Interviewer: The target is a thioester dehydrase from Alteromonadales, possibly a single domain of it: MTDLVKTEPEIMAVTAIEHGVRLILKVPEDLDYFQGHFPGAPILAGVVQLDWAMRLASEYLLKAPFHHIQLQVLKFQVVITPGMTLTLDFQHGQGNKFSFIYRSNKGVHASGRVVYER

The starting binder is a nanobody: EVQLVESGGGLVQPGRSLTLSCAASGFSIIFFILGWYRQAPGKQRELVAAIDLDPTYYADSVKGRFTISRDNAKNSIYLQMNSLRPEDTALYYCAADFPPRPRLRYWGQGTQVTVSS

Predicted starting complex, target first:
Amino acid sequence: MTDLVKTEPEIMAVTAIEHGVRLILKVPEDLDYFQGHFPGAPILAGVVQLDWAMRLASEYLLKAPFHHIQLQVLKFQVVITPGMTLTLDFQHGQGNKFSFIYRSNKGVHASGRVVYER
Amino acid sequence: EVQLVESGGGLVQPGRSLTLSCAASGFSIIFFILGWYRQAPGKQRELVAAIDLDPTYYADSVKGRFTISRDNAKNSIYLQMNSLRPEDTALYYCAADFPPRPRLRYWGQGTQVTVSS
Repeated sequence: MTDLVKTEPEIMAVTAIEHGVRLILKVPEDLDYFQGHFPGAPILAGVVQLDWAMRLASEYLLKAPFHHIQLQVLKFQVVITPGMTLTLDFQHGQGNKFSFIYRSNKGVHASGRVVYER
Repeated sequence: EVQLVESGGGLVQPGRSLTLSCAASGFSIIFFILGWYRQAPGKQRELVAAIDLDPTYYADSVKGRFTISRDNAKNSIYLQMNSLRPEDTALYYCAADFPPRPRLRYWGQGTQVTVSS
């Protein structure tokens, strides 16, 4: 059995910000994504951070499905680990673009800009 | 047809180096977690090295000796193995894993590395 069951962040708060939305997330300590990634050094995979950003942008920023065309200025700086509390900020850009930034008291964890279509 | 094809294995003396290559076809590796695993006779397959979008992981037994890398343009994954020891003898597999849904997991057929005097 290789199915992942516990795969979602805990959403603690949703708040309007200038040109976007802020989410406060808790990273559950028991996410299935930490099993085997990596032994003795659990780290939330960058591809999971992207997946979360896309799903949460659809639900809370755009309030509609979308298809990303391009990911721009993608950066992963500080690892995300079990139990962290994060701020995930989404901001609208010009046209069909938005940005996302994961932050905590340890600084910027990840950021990027998404070019999309509806 | 999705394939991962390893190459570069062989018989080498202790202390020497090898470079393993893994060519991917039928999919793009860009958003996959990429790994090298090994399986010695009578042992379970173990993760040796992995590379995410940015961070890397190495098993303690190979840290400082092995380096994983990727070339997205060539759709290829590499393992540079330095200072090889008899304990590194194993069948080496490359793997590509996409944990979000839909879950995708691809394996190569393996390439044998034998370290012996």

Where do they meet?

Designer: The binder's CDR1 loop rests F31 against target L50 and L71, and I33 against target H37 and A45. CDR2 covers target F38, P39, A45, G46 and F76, while CDR3 reaches target L4 and the helical residues Y33, V47, V48 and D51. Numbering runs sequentially along each chain, without an antibody scheme. Every structure and binding outcome here comes from computational prediction, not measurement.

Interviewer: The first trial is Y57N. What happens?

Designer: Binder Y57, in CDR2, lies against target F38 and P39. With asparagine, predicted binding is reduced. No reliable pose emerges, but a small amide probably cannot cover those rings as tyrosine does.

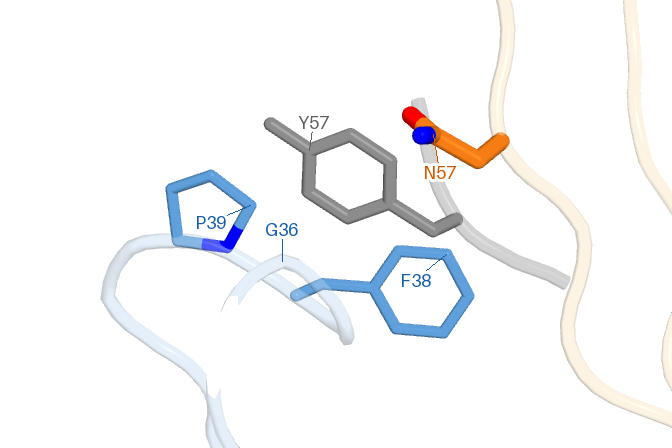
Y57N beside target G36, F38 and P39, with the old side chain gray, the new one orange and target residues blue. The close-ups each come from a single predicted structure, whose polar contacts are dashed; some don't hold up in repeat predictions, and the text doesn't count them.

Interviewer: What about I33A with D54N?

Designer: Binder I33 touches target H37 and A45, and D54, in CDR2, touches target F76. The pair makes a poorer predicted binder than the start. Its placement is uncertain, and neither substitution can be blamed individually.

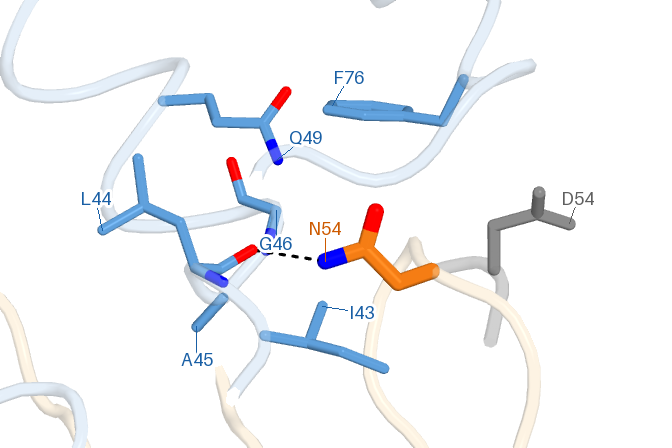
D54N with target I43, L44, A45, G46, Q49 and F76.

Interviewer: And F98V, in CDR3?

Designer: Binder F98 leans on target V47. Valine is expected to reduce affinity relative to the start. There is no dependable structure to inspect, though the shorter side chain may fail to fill the ring's space.

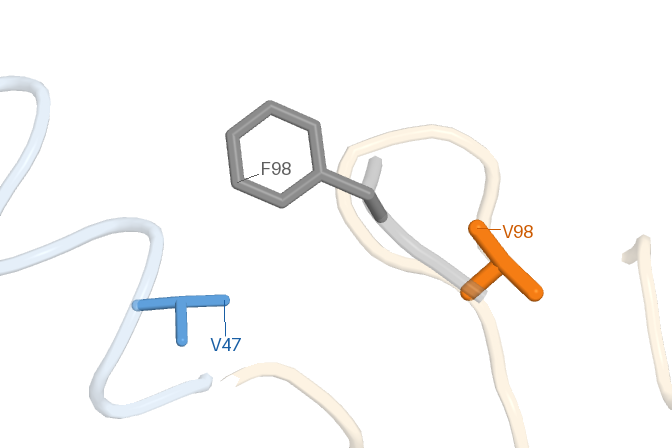
F98V beside target V47.

Interviewer: How does D54V fare?

Designer: It replaces the binder aspartate next to target F76, and predicted binding is reduced, so the start remains the current lead. The pose is unresolved and the cause unclear, but an aromatic neighbor evidently does not guarantee that a hydrophobic residue will help.

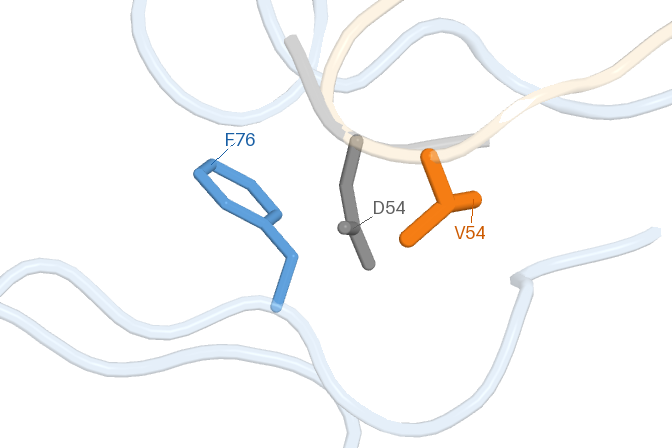
D54V beside target F76.

Interviewer: What does F98Y do?

Designer: It adds a hydroxyl to the binder ring that meets target V47. This is a better predicted binder and becomes the current lead. Y98 keeps that contact, while binder D97 gains a hydrogen bond to target H37 and binder P102 settles against target L4. Given the valine result, the ring seems useful, and the hydroxyl may adjust how CDR3 sits.

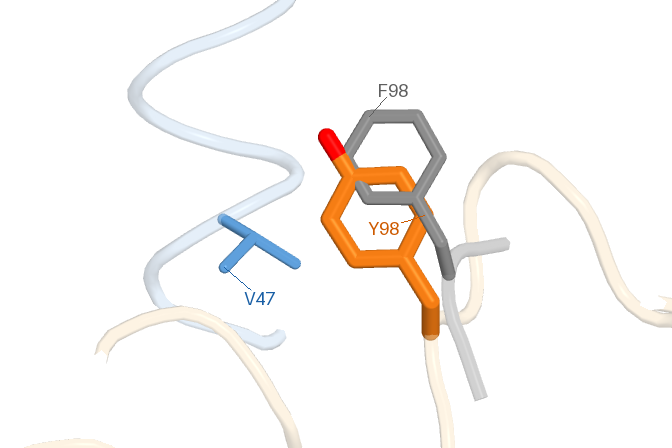
F98Y beside target V47.

Interviewer: On that background, what about S28T with Y57N?

Designer: Binder S28, in CDR1, has no consistent target contact, while Y57 lies against target F38, P39 and A41. Predicted binding is greatly reduced, with no trustworthy pose. Losing the tyrosine is the likelier cause, since Y57N is also unfavorable alone.

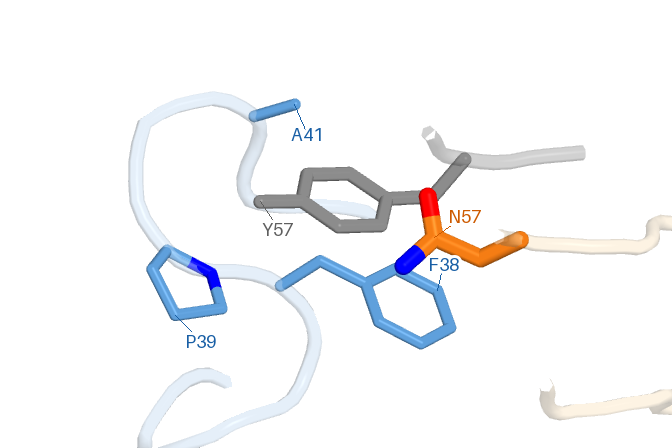
Y57N with target F38, P39 and A41.

Interviewer: And D97R together with P99L?

Designer: Both CDR3 residues meet target H37, D97 through a hydrogen bond and P99 through packing. The variant is a much poorer predicted binder and cannot be placed reliably. Reversing the charge could spoil the hydrogen bond, and removing proline could loosen the loop, but the trial does not separate these effects.

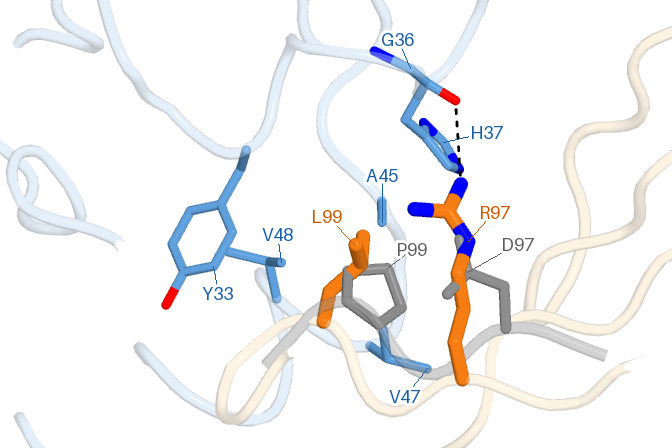
P99L and D97R with target Y33, G36, H37, A45, V47 and V48.

Interviewer: What comes of D54Q?

Designer: In the current lead, binder D54 only grazes target F76. Glutamine is expected to reduce affinity sharply. No clear pose results, and so faint a contact does not explain so large a loss.

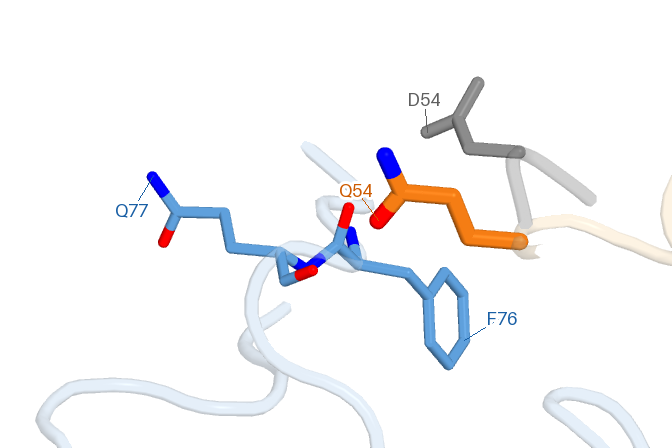
D54Q with target F76 and Q77.

Interviewer: The next trial pairs P55Q with R105V. How does it compare?

Designer: Binder P55, in CDR2, rests on target V79, and R105, in CDR3, has no lasting contact. Predicted binding is greatly improved, and both substitutions join F98Y in the current lead. Q55 brushes target I43, F76, Q77 and V79, and V105 brushes target M1. Binder P99, P100 and R101 gain packing against target Y33, D51 and D3, respectively. Meanwhile, binder D97 and P99 let go of target H37, and P100 leaves target V47. The benefit may come from CDR3 resettling, though neither substitution can take the credit alone.

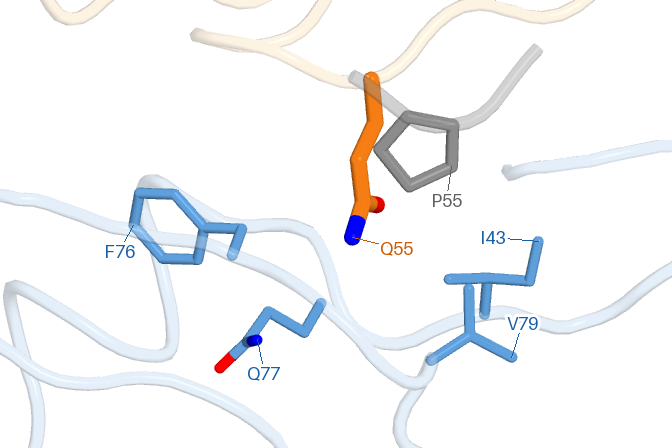
P55Q with target I43, F76, Q77 and V79.

Interviewer: What about R103N?

Designer: Binder R103, in CDR3, lies along target L4 and hydrogen-bonds through its backbone to target D3. Asparagine gives a far poorer predicted binder. It only skims target M1, T2 and D3. Despite new packing by binder P99 and P102, binder R101 loses interactions with target D3, L4 and R55. The long arginine may help hold this stretch of loop against the target's N-terminal segment.

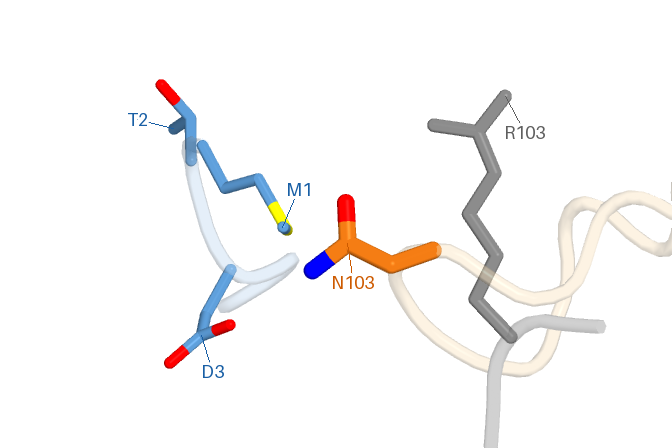
R103N with target M1, T2 and D3, the old binder overlaid on the new pose.

Interviewer: And Y57N with V105I?

Designer: Binder Y57 covers target F38 and P39, while V105 just reaches target M1. Predicted binding is strongly reduced, and the pose is uncertain. Every variant carrying Y57N fares poorly, which points to the missing ring, although V105I is not tested separately.

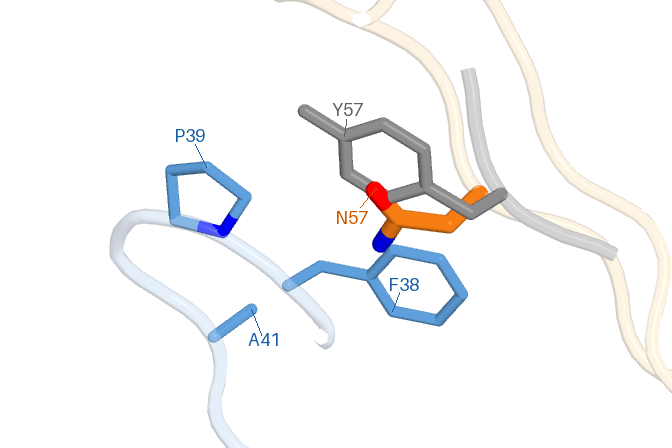
Y57N beside target F38, P39 and A41.

Interviewer: What does V105E do alone?

Designer: It puts a charge where the binder's valine grazes target M1. Predicted binding is essentially unchanged, and the current lead keeps valine. E105 makes no persistent contact, while binder R103 gains packing on target D3. The position seems peripheral enough to accept quite different chemistry.

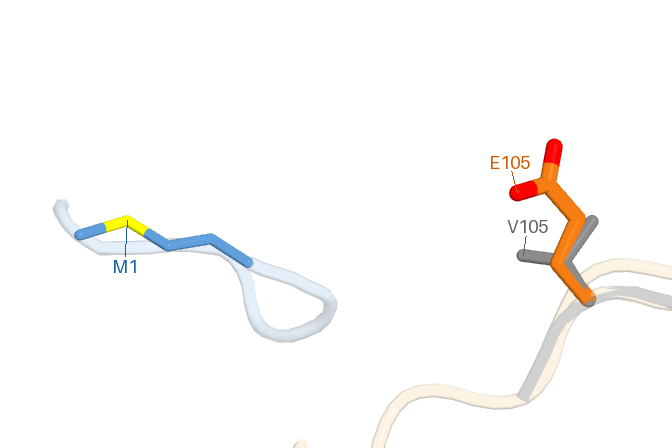
V105E beside target M1.

Interviewer: How about D52M with V105F?

Designer: Binder D52, in CDR2, sits against target A45 and hydrogen-bonds to the backbone of target G46 and V47, while V105 lightly touches target M1. The pair is expected to reduce affinity substantially. M52 packs against target F38, I43 and A45 without those hydrogen bonds, and F105 still only grazes M1. CDR3 regains contacts with target H37 and V47 but loses some with D3. Aspartate suits the exposed backbone NH groups at the start of a helix, so its removal is the more plausible cause.

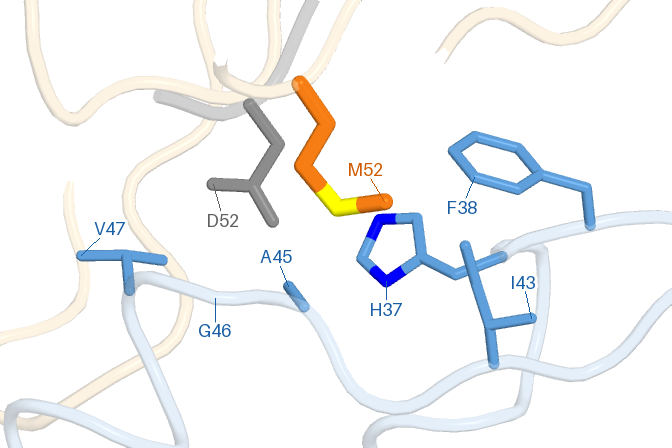
D52M with target H37, F38, I43, A45, G46 and V47.

Interviewer: What happens with L53F?

Designer: Binder L53, in CDR2, nestles against target G46, V47 and F76. Phenylalanine is expected to enhance affinity and is carried into the current lead. It keeps those contacts and also reaches target L74. Binder Q55 gains a hydrogen bond to the backbone of target Q77, and binder D97 recovers its bond to target H37. The larger ring probably fills this hydrophobic patch more completely.

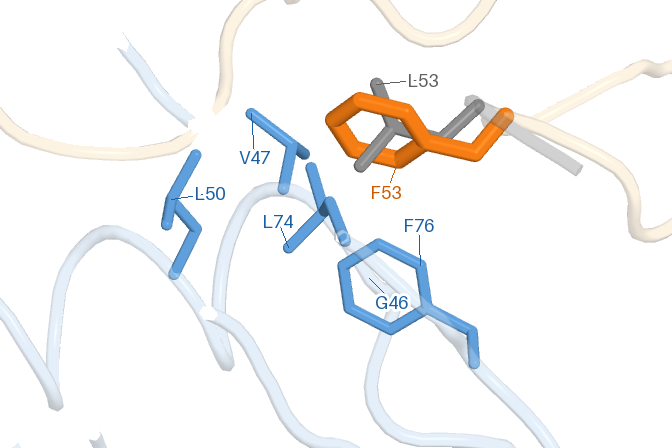
L53F with target G46, V47, L50, L74 and F76.

Interviewer: And Q55G combined with P100E?

Designer: Binder Q55 makes that bond to target Q77, and P100 rests on target V48 and D51. The result is a much poorer predicted binder. G55 merely brushes target V79. E100 touches target Y33, V47, V48 and D51, bringing its negative charge near that of D51. Binder I33, F53 and P99 each lose some packing. Charge repulsion, the lost hydrogen bond and looser loops could all contribute.

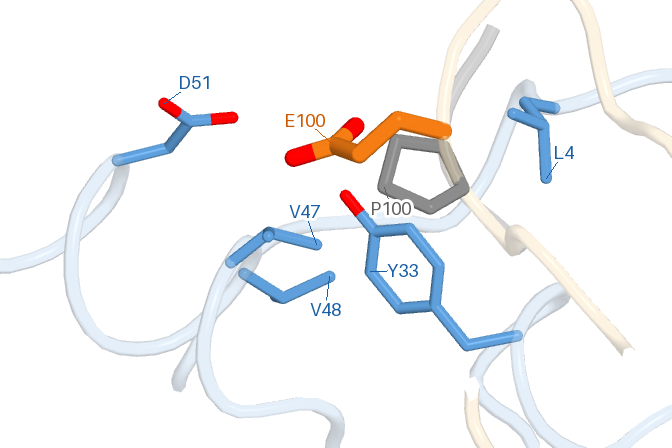
P100E with target L4, Y33, V47, V48 and D51, the old binder overlaid on the new pose.

Interviewer: What about P100Y with R101K?

Designer: Binder P100 sits on target V48 and D51. Binder R101 packs against target D3 and hydrogen-bonds to target T7 and the backbone of L4 and V5, while its own backbone bonds to target R55. Predicted binding is greatly reduced. Y100 contacts target Y33, V47, V48 and D51 and bonds to the V47 backbone, but K101 only packs against target L4. Lysine probably cannot reproduce the hydrogen bonding of arginine's broad guanidinium group. Tyrosine's bulk may also matter, as binder I33, Y57 and P99 lose some earlier contacts.

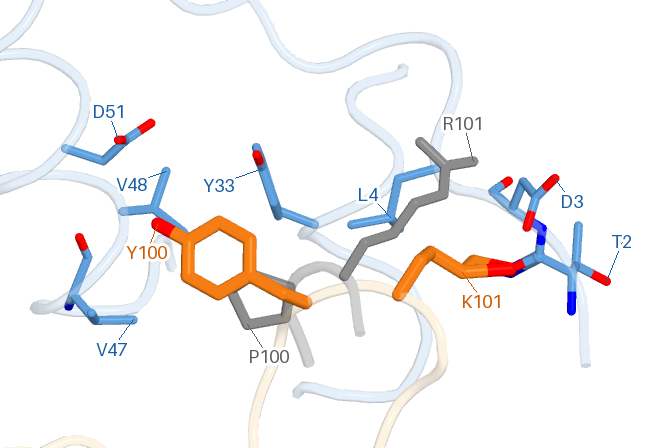
P100Y and R101K with target T2, D3, L4, Y33, V47, V48 and D51, the old binder overlaid on the new pose.

Interviewer: How do F31G and R101V fare together?

Designer: Binder F31 covers target L50 and L71, and R101 holds the network just described. This variant is a far poorer predicted binder. The pose shifts, leaving G31 faintly touching target V47 and V101 faintly touching target H37. The binder's framework residue Y37 now meets target F38 and P39, while binder I33 and F53 lose some of their partners. Both substitutions plausibly remove anchors, and their shares cannot be separated.

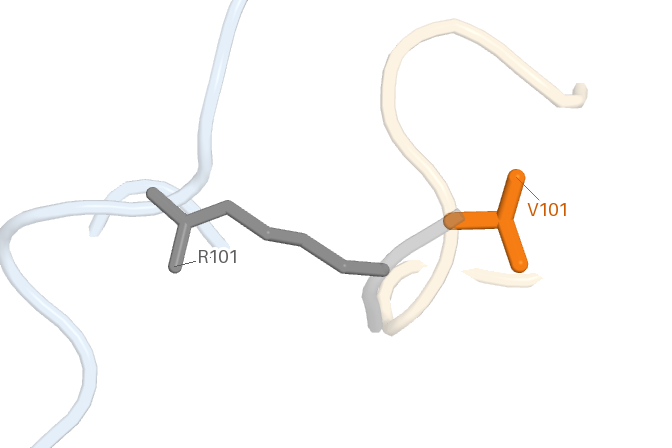
R101V with the old binder overlaid on the new pose and no target residue near enough to draw.

Interviewer: What does D54Q do in the current lead?

Designer: Here binder D54 has no regular target contact. Predicted binding is about the same, so aspartate stays. Q54 skims target L74, K75 and F76, while binder I33 loses target F38 and binder D97 loses its bond to target H37. The same substitution is very costly in the earlier background. Perhaps the changes at binder positions 53 and 55 alter what the loop tolerates, but the contacts do not settle it.

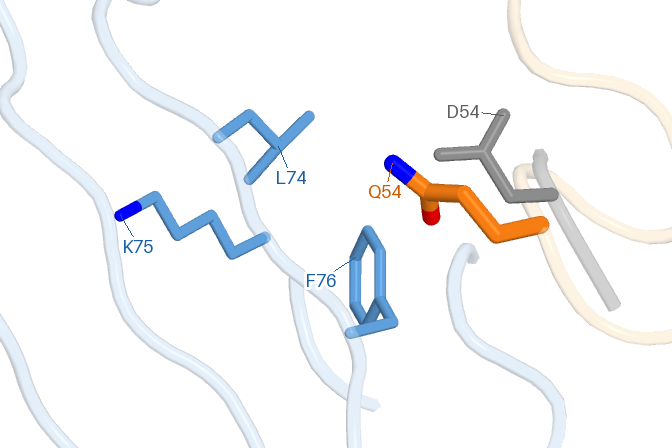
D54Q with target L74, K75 and F76.

Interviewer: And F53G?

Designer: Binder F53 spans target G46, V47, L74 and F76. Glycine is expected to reduce affinity severely. It makes no stable contact, binder F31 loses target L50, and binder Q55 trades its bond to target Q77 for packing on V79. Phenylalanine outdoes both leucine and glycine, which suggests that hydrophobic bulk matters here.

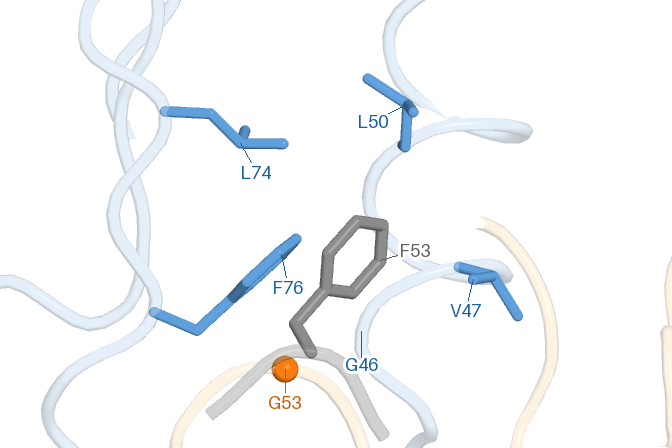
F53G with target G46, V47, L50, L74 and F76.

Interviewer: Which design ranks highest overall?

Designer: The one carrying L53F, P55Q, F98Y and R105V. It is a far better predicted binder than the start, with a confidently modelled interface. Its sequence is: EVQLVESGGGLVQPGRSLTLSCAASGFSIIFFILGWYRQAPGKQRELVAAIDFDQTYYADSVKGRFTISRDNAKNSIYLQMNSLRPEDTALYYCAADYPPRPRLVYWGQGTQVTVSS

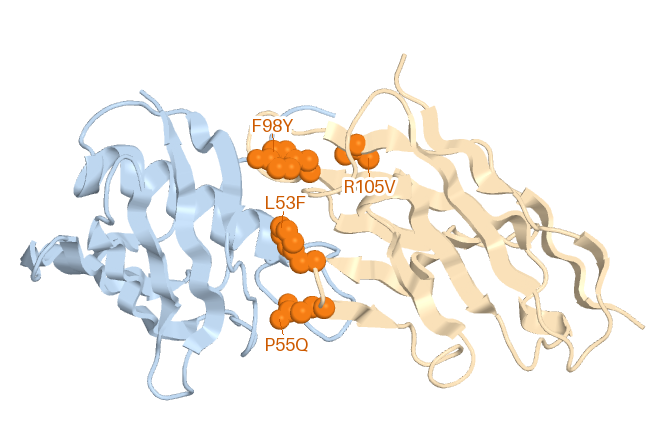
The whole final complex, with the target pale blue, the binder pale orange and side chains that differ from the start as orange spheres.

Interviewer: So what does this target want from a binder?

Designer: The predictions favor aromatic rings on its hydrophobic patches: binder F53 against target G46, V47, L74 and F76, and binder Y57 against target F38 and P39. They also prefer tyrosine at binder position 98, although it is not among the final design's main contacts. Binder F31 and I33 extend the nonpolar surface, and binder L47 and A50 help surround target F38.

Around that packing, they favor well-placed polar groups: binder D52 at the backbone of target G46 and V47, Q55 at the backbone of target Q77, D97 at target H37, and arginines at 101 and 103 along the target's N-terminal segment. Binder prolines 99 and 100 fit against target Y33, V48 and D51. Support is firmest at binder positions 53, 57, 98 and 103, where single substitutions isolate the effect.

The predictions argue against shrinking the aromatics, shortening those arginines, trading D52's hydrogen bonds for hydrophobic contact, or placing an acid beside target D51, though several of these warnings rest on paired substitutions. Binder position 105 accepts valine or glutamate, while tolerance at 54 depends on the rest of the design.